Editing a nanobody against Corynebacterium efficiens ClpS

The target was the ATP-dependent Clp protease adapter protein ClpS from Corynebacterium efficiens: MCSSPSAPTAEPDVEMDVHTVSSENLPWLCIVWDDPVNLMSYVTYVFQTVLGYSRKRANELMMQVHTEGKAVVSSGEKDKVEGDVKKLHVAGLWATMQQAG

The starting binder was a 123-residue nanobody: EVQLVESGGGLVQAGGSLRLFCAASGFTSSNDPNSWLRQAPGKRREWVALIVDGRIIHYADSVKDRFTISRDNAKNTVSLQMNSLKPEDTAIYFCARQRVTRDSTVGGGFDYWGQGTQVTVSS

In silico complex, binder last:
């Protein structure tokens, strides 16, 4: 939440910007970034053991990290994705999260 | 640089179906989210569906089980199959895309938008 929790004297107008999307129900994304320290086989292993992917899917995600520099490896509600990021950090991977939208 | 063009809108009776298409030109990444949003007259633009990498798919509750998002990587297109349409689905439907960036920890909005395609569901 990047905005200040309160305005001093005025209530906000409920009219939203015409081009602004209501984002509160949009899912969060967990992103793993390429990191030259970690072997490709280790990354595949982490995706299997930490995120529960099959070897095939874990390898596909690892290849996206390797070839594209990043992969979205999980998604969902904020608390779930925060947990996934924490687990990936414990495993030594470079992970971040971003809300879709 | 990235351009999105929606098509497939039109008039349909309640209970009917339409398929929308979003063609993208310019740079594409399978890891950048592709979304459909819609805006009904006098209402806020609302998110409808999202796809990342053809495998991560989410729907708004109001369209779950009726709409299906899919991606054709060969044609660089995203489509939205809309079934069991209701008058409440009447809106301009927009295709939107968001870049995934290293430093974003809060939703950054959609970076690219199409012009929209009108869907009208008669009762």
């Amino acid at each position: 939440m990047c905005s200040s929790p309160s305005a001093p004297t005025a209530e906000p107008d409920v009219e939203m910007d015409v081009h602004t999307v209501s984002s509160e129900n949009l899912p969060w994304l967990c992103i793993v970034w390429d990191d030259p320290v970690n072997l490709m086989s280790y990354v595949t292993y982490v995706f299997q053991t930490v995120l529960g992917y099959s070897r095939k899917r874990a390898n596909e995600l690892m290849m996206q990290v390797h070839t594209e520099g990043k992969a979205v490896v999980s998604s969902g509600e904020k608390d779930k994705v925060e947990g996934d990021v924490k687990k990936l950090h414990v495993a030594g991977l470079w992970a971040t999260m971003q809300q879709a939208g | 640089e990235v351009q999105l063009v929606e098509s497939g809108g039109g008039l349909v009776q309640a209970g009917g179906s339409l398929r929308l298409f979003c063609a993208a030109s310019g740079f594409t990444s399978s890891n950048d989210p592709n979304s459909w949003l819609r805006q009904a007259p006098g209402k806020r633009r609302e998110w409808v569906a999202l796809i990342v990498d053809g495998r991560i798919i989410h729907y708004a509750d109001s369209v779950k089980d009726r709409f299906t998002i899919s991606r054709d990587n060969a044609k660089n297109t995203v489509s939205l199959q809309m079934n069991s349409l209701k008058p409440e689905d009447t809106a301009i439907y927009f295709c939107a895309r968001q870049r995934v960036t290293r430093d974003s920890t809060v939703g950054g909005g959609f970076d690219y938008w199409g012009q929209g395609t009108q869907v009208t569901v008669s009762s």

The site on ClpS spanned strand residues such as I31, W33, K70 and V72, a helix bearing R57, Q64 and E68, the loop from V21 to P27, and the chain's end at G101. The nanobody's CDR1 hydrogen-bonded to target E68, its CDR2 lay against R57, Q64 and V72, and its CDR3 covered I31, W33 and G101. Framework residues packed against the target loop. Numbering runs sequentially along each chain and follows no antibody scheme. All structures and binding effects described here were computed, not measured.

The first variant was R55G+V100I, and the predicted outcome was a gain of affinity. In CDR2, R55 had formed a salt bridge with target E60 but also pressed against target R57, another positive charge. Glycine gave up the bridge and removed the repulsion, and the backbone of neighbouring G54 gained a hydrogen bond to R57. In CDR3, isoleucine lay against target I31, W33 and K70 as valine had, with an extra carbon to fill that largely hydrophobic patch. Either edit could have helped, and the pair became the current lead.

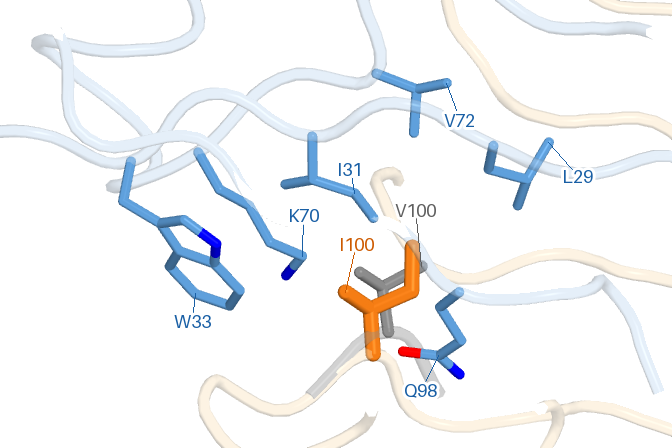
V100I is shown with the old side chain in gray, the new one in orange, and target residues including I31, W33 and K70 in blue. Only one of the repeated predictions is pictured each time, with dashes for its possible hydrogen bonds; only those that persist from model to model count as bonds in the text.

T101S had no appreciable effect on computed binding and was not kept. This CDR3 threonine only grazed target W33 and Q98. With serine, the backbone hydrogen-bonded to target Q98, but neither that bond nor the lost methyl group seemed to count for much.

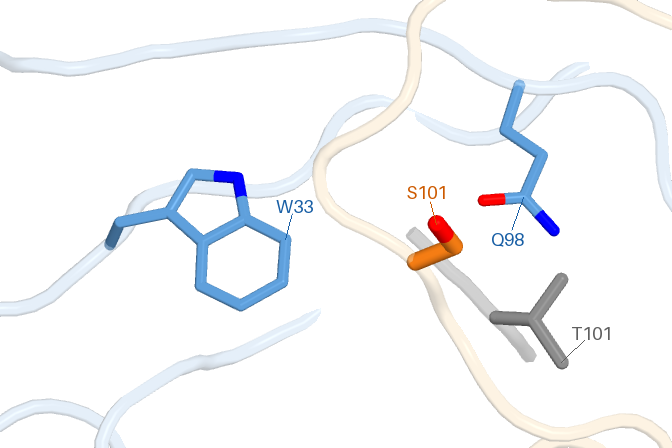
T101S is shown beside target W33 and Q98.

In the modelled complex, I100V+T101S bound less favorably than the current lead. Valine still met target I31, W33 and K70, while serine sat at the edge of target W33 and Q98. Since T101S alone had been neutral, the return to valine was the likely cause. The shorter side chain presumably covered the same partners less completely.

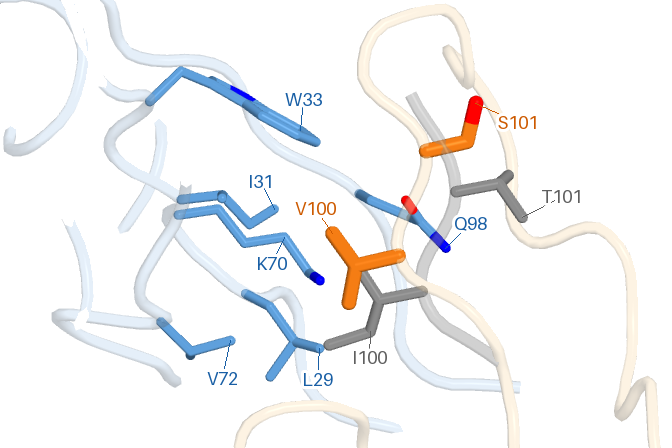
I100V+T101S is shown with target I31, W33, K70 and Q98.

The model suggested that T101L+G107S left affinity where it was, so the lead stood. Leucine engaged target W33 and Q98 no better than threonine had, despite its larger hydrophobic surface. Further along CDR3, serine lost the faint contact that G107 had with target Q99 and G101, and binder F110 came away from target V21.

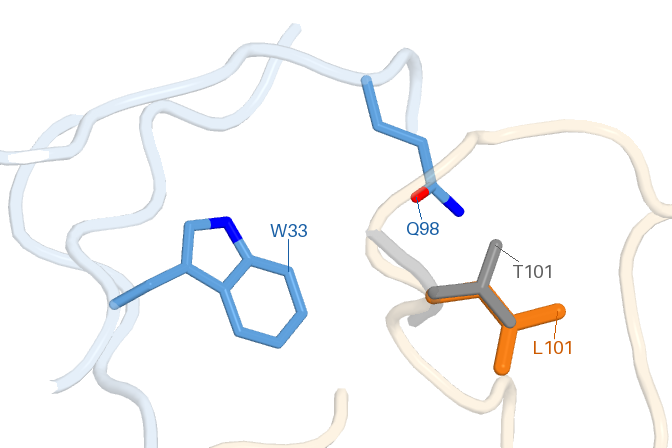
T101L is shown next to target W33 and Q98.

For V52E+H58V, predicted affinity fell. Both edits lay in CDR2. Glutamate kept the packing of V52 against target V72 and added a hydrogen bond to target Q64. Valine at 58 retained target P27 but lost the histidine's packing and hydrogen bond with target S75, which binder I56 also released. Uncovering S75 could explain the loss, as could putting a charge against hydrophobic V72, and the variant did not separate the two.

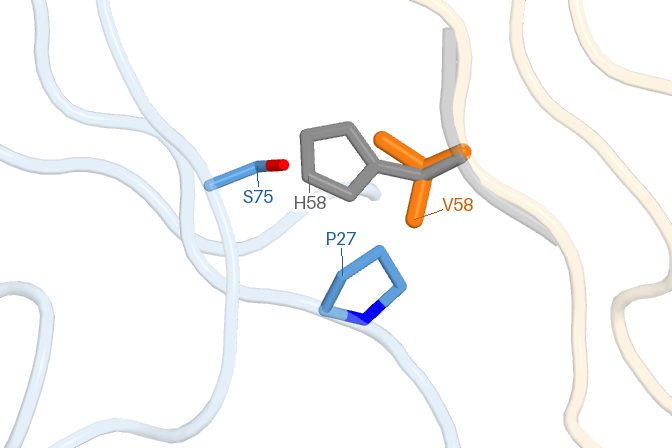
H58V is shown near target P27 and S75, with the old binder laid onto the new pose.

The S104L variant was expected to bind about as well as the current lead and was set aside. The CDR3 serine had touched and hydrogen-bonded to target Q98, whereas leucine found no stable partner. That bond appeared dispensable, as hydrogen bonds often are where water can replace them.

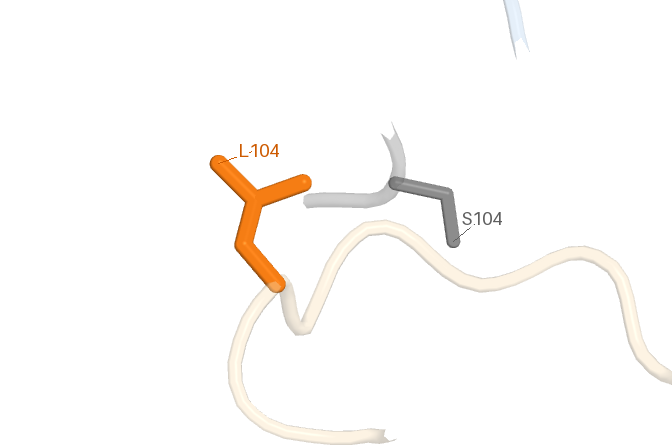
S104L is shown with the old binder laid onto the new pose and no target residue close enough to draw.

For G107S alone, the prediction was no change in affinity, and glycine stayed. Serine skimmed target Q99 and G101 much as glycine had, while binder Q98 lost its packing against G101. A small polar side chain apparently had little to gain at this margin of the interface.

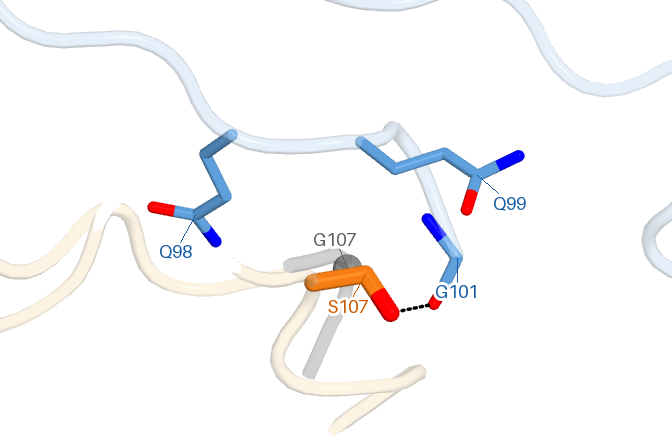
G107S is shown near target Q98, Q99 and G101, with the old binder superposed on the new pose.

The computed effect of D53P+G109Y on binding was neutral, and neither edit was kept. Proline in CDR2, like the aspartate in this lead, made only glancing contact with target Q64. Tyrosine in CDR3 lost the main-chain hydrogen bond between G109 and target G101, and its ring found no real packing in return. Binder N31 also lost its bond to target E68. The contacts did not explain why these losses cost so little.

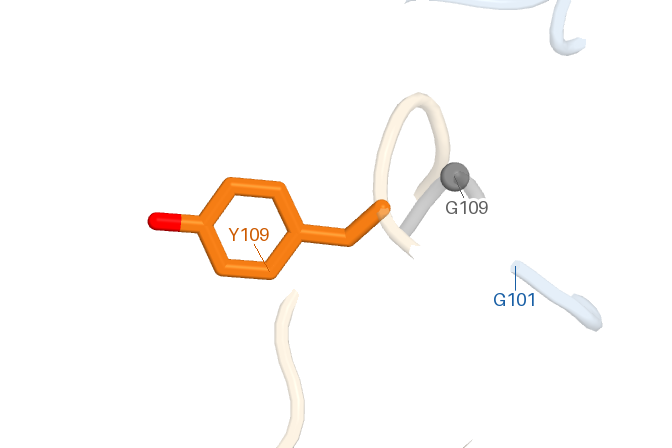
G109Y is shown beside target G101.

In the modelled complex, T101A bound about as favorably as the current lead, which was retained. Alanine brushed target W33 and no longer reached target Q98. Elsewhere, binder D53 gained a salt bridge to target R57 and a hydrogen bond to target Q64, while binder G54 lost its bond to R57. With serine, leucine and alanine all tolerated, the side chain at 101 seemed to contribute little.

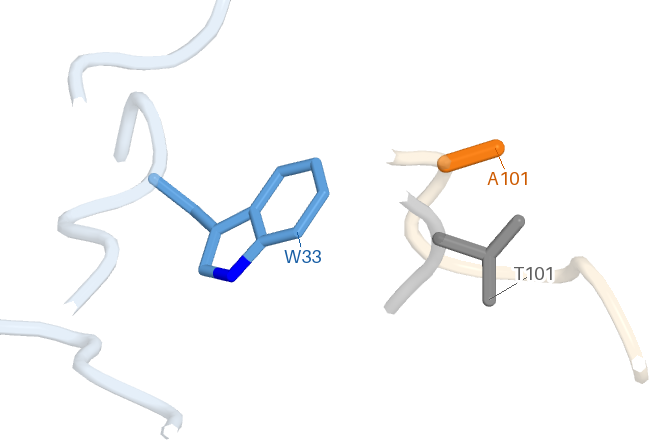
T101A is shown next to target W33.

The model suggested that G55D left affinity higher than before. Glycine had scarcely reached target R57, but aspartate formed a salt bridge with it, and nearby binder D53 gained a hydrogen bond to target Q64. As the only edit, G55D could take the credit, and it joined I100 in the current lead. Position 55 had now gone from positive to neutral to negative, a progression consistent with charge complementarity to R57.

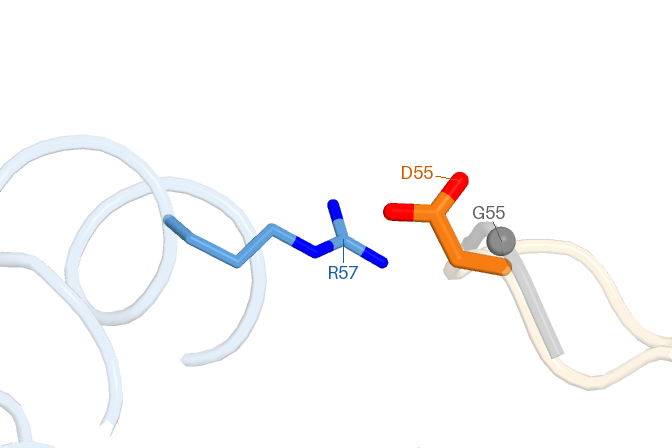
G55D is shown with target R57.

For I100L+T101G, predicted affinity fell relative to the new lead. The nanobody adopted a different pose. Residue 100 left target I31, W33 and K70 for D34, V43, M62, V65 and H66, with a main-chain hydrogen bond to target N38, and the new glycine's backbone bonded to H66. Leucine's different branching may have suited the original patch poorly, or glycine may have loosened CDR3. Either way, the new contacts did not appear to compensate.

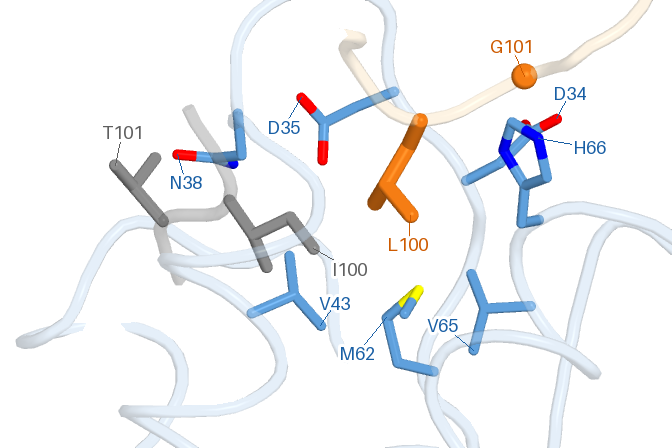
I100L+T101G is shown among target D34, N38, V43, M62, V65 and H66, with the old binder laid onto the new pose.

The D55E+I100V variant was expected to bind less tightly than the current lead. Glutamate kept the negative charge but merely rested against target R57 without the salt bridge, perhaps because its extra methylene misplaced the carboxylate. Valine again contacted target I31, W33 and K70 with less bulk than isoleucine. Both edits were conservative, yet both plausibly contributed.

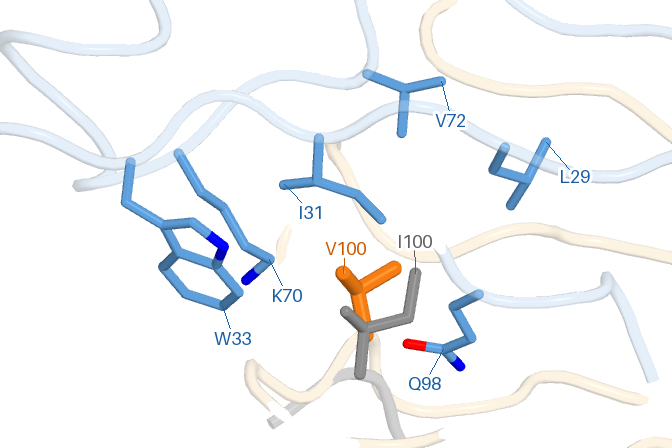
I100V is shown among target residues including I31, W33 and K70.

The predicted outcome for G109A was unchanged affinity, and the lead stayed as it was. Alanine preserved the main-chain hydrogen bond to target G101 that the tyrosine variant had lost. There seemed to be room for a methyl group here, but nothing useful for it to touch.

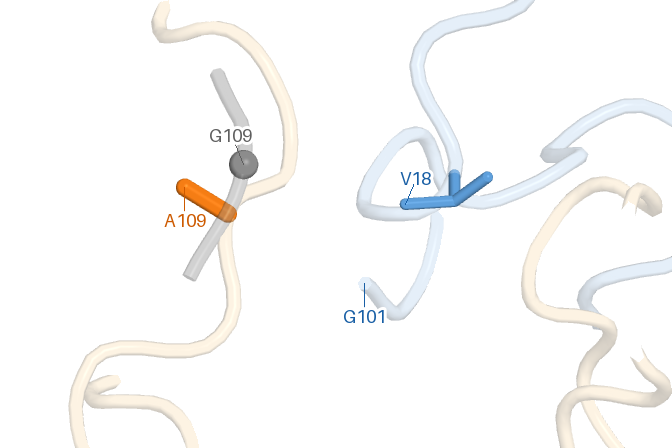
G109A is shown with target V18 and G101.

The computed effect of D32A+G107Y on binding was unfavorable. In the current lead, D32 of CDR1 formed a salt bridge with target K70. Alanine made no lasting contact, and neighbouring N31 also stopped packing against that lysine. Tyrosine at 107 only grazed target Q99 and G101. The lost bridge was the simpler explanation, although a cost from replacing a flexible glycine with a bulky ring could not be excluded.

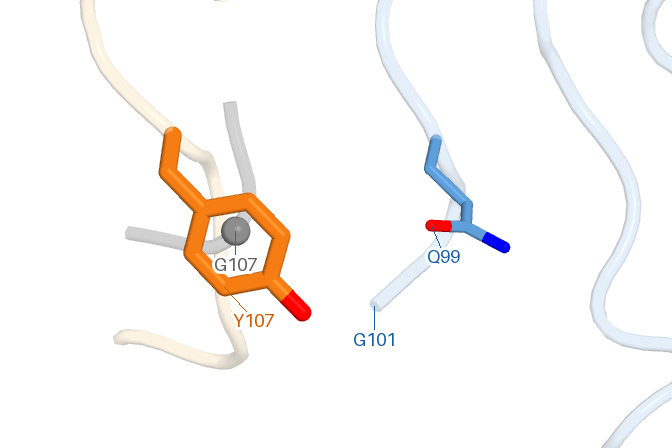
G107Y is shown near target Q99 and G101.

In the modelled complex, N31V+I56M bound more favorably than the current lead. In CDR1, asparagine had hydrogen-bonded to the backbone of target K70 and touched K70 and A71. Valine traded this for packing against target Q64, E68 and K70, probably along the aliphatic stems of those polar side chains. In CDR2, isoleucine had contacted target V72 and S75, whereas the longer, more flexible methionine lay along V72, V73 and S74. Binder L50 also gained contact with target P27, and the I100 backbone bonded to target K70. Neither edit was tested alone, and both were carried forward into the lead.

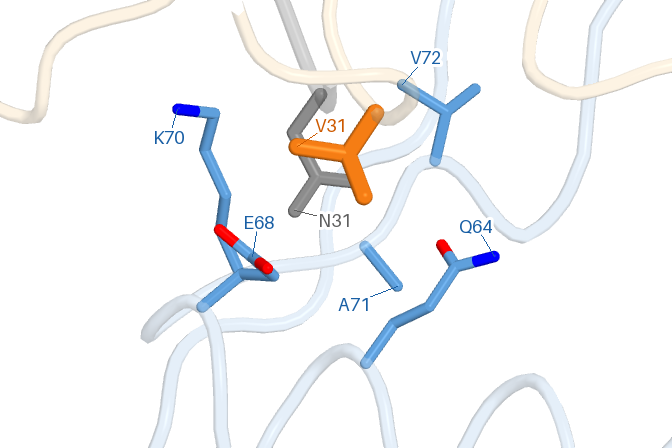
N31V is shown with target Q64, E68, K70, A71 and V72.

The model suggested that D55E+F110M left affinity lower than before. Once again, glutamate touched target R57 but failed to keep the salt bridge. In CDR3, phenylalanine had spanned target V21 and G101, while methionine held only G101. The repeated loss of the bridge supported a preference for aspartate, though giving up the aromatic ring's contact with V21 may also have mattered.

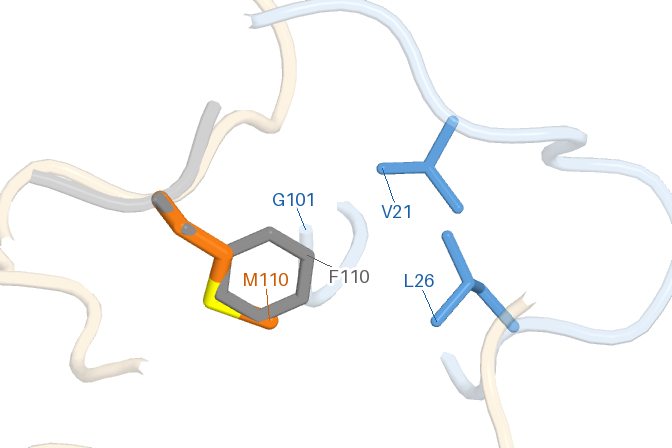
F110M is shown near target V21, L26 and G101.

For D53L+R102I, predicted affinity fell. In the current lead, D53 made a salt bridge with target R57 and a hydrogen bond to target Q64, and leucine replaced both with simple packing against Q64. In CDR3, isoleucine kept the arginine's contact with target W33 and added W94, while binder I100 lost its backbone bond to target K70. The lost polar interactions may have outweighed the added packing. However, D53P had been tolerated in an earlier lead where the aspartate was barely engaged, so any dependence on D53 seemed to vary with context, and R102I could have shared the blame.

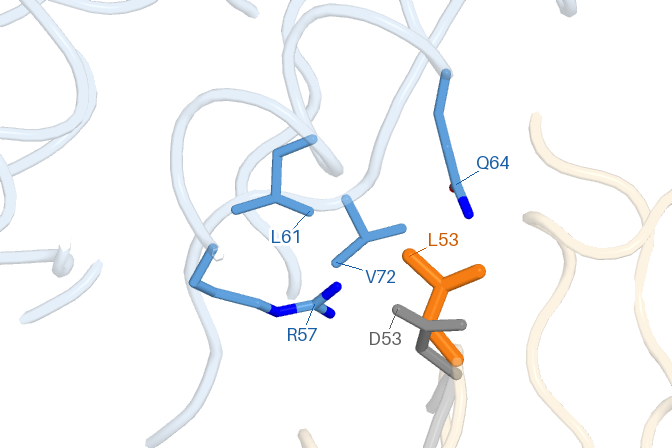
D53L is shown with target R57, L61, Q64 and V72.

The best design overall carried N31V+R55D+I56M+V100I relative to the start. It was predicted to bind far better than the starting nanobody, and its interface was modelled with confidence.

Its sequence was: EVQLVESGGGLVQAGGSLRLFCAASGFTSSVDPNSWLRQAPGKRREWVALIVDGDMIHYADSVKDRFTISRDNAKNTVSLQMNSLKPEDTAIYFCARQRITRDSTVGGGFDYWGQGTQVTVSS

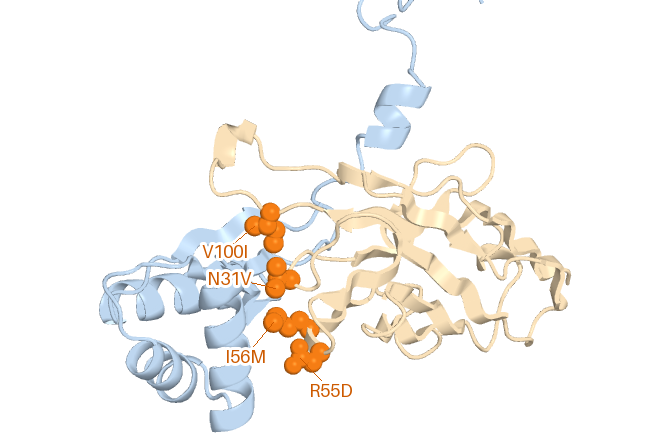
The final complex is shown with the target in pale blue, the binder in pale orange, and side chains that differ from the start as orange spheres.

Taken together, the predictions favored a binder that filled the hydrophobic surface of the ClpS strands and placed acidic groups opposite the nearby basic residues. That meant isoleucine at binder position 100 against target I31, W33 and K70, and aspartate at 55 facing target R57. With less certainty, it also meant aspartates at 53 and 32 for target R57 and K70, respectively. Valine at 31 and methionine at 56 were favored as a pair, packing against the target's helix and strand. Binder V52, H58 and F110 looked worth preserving for their contacts with target V72, S75 and V21, although each was changed only alongside another edit.

The predictions argued against a positive charge or the longer glutamate at 55, against valine at 100, and against I100L+T101G, which changed the pose. Otherwise, the edits tried at binder positions 101, 104, 107 and 109 brought no predicted gain, and larger hydrophobic side chains there found little of the target to hold.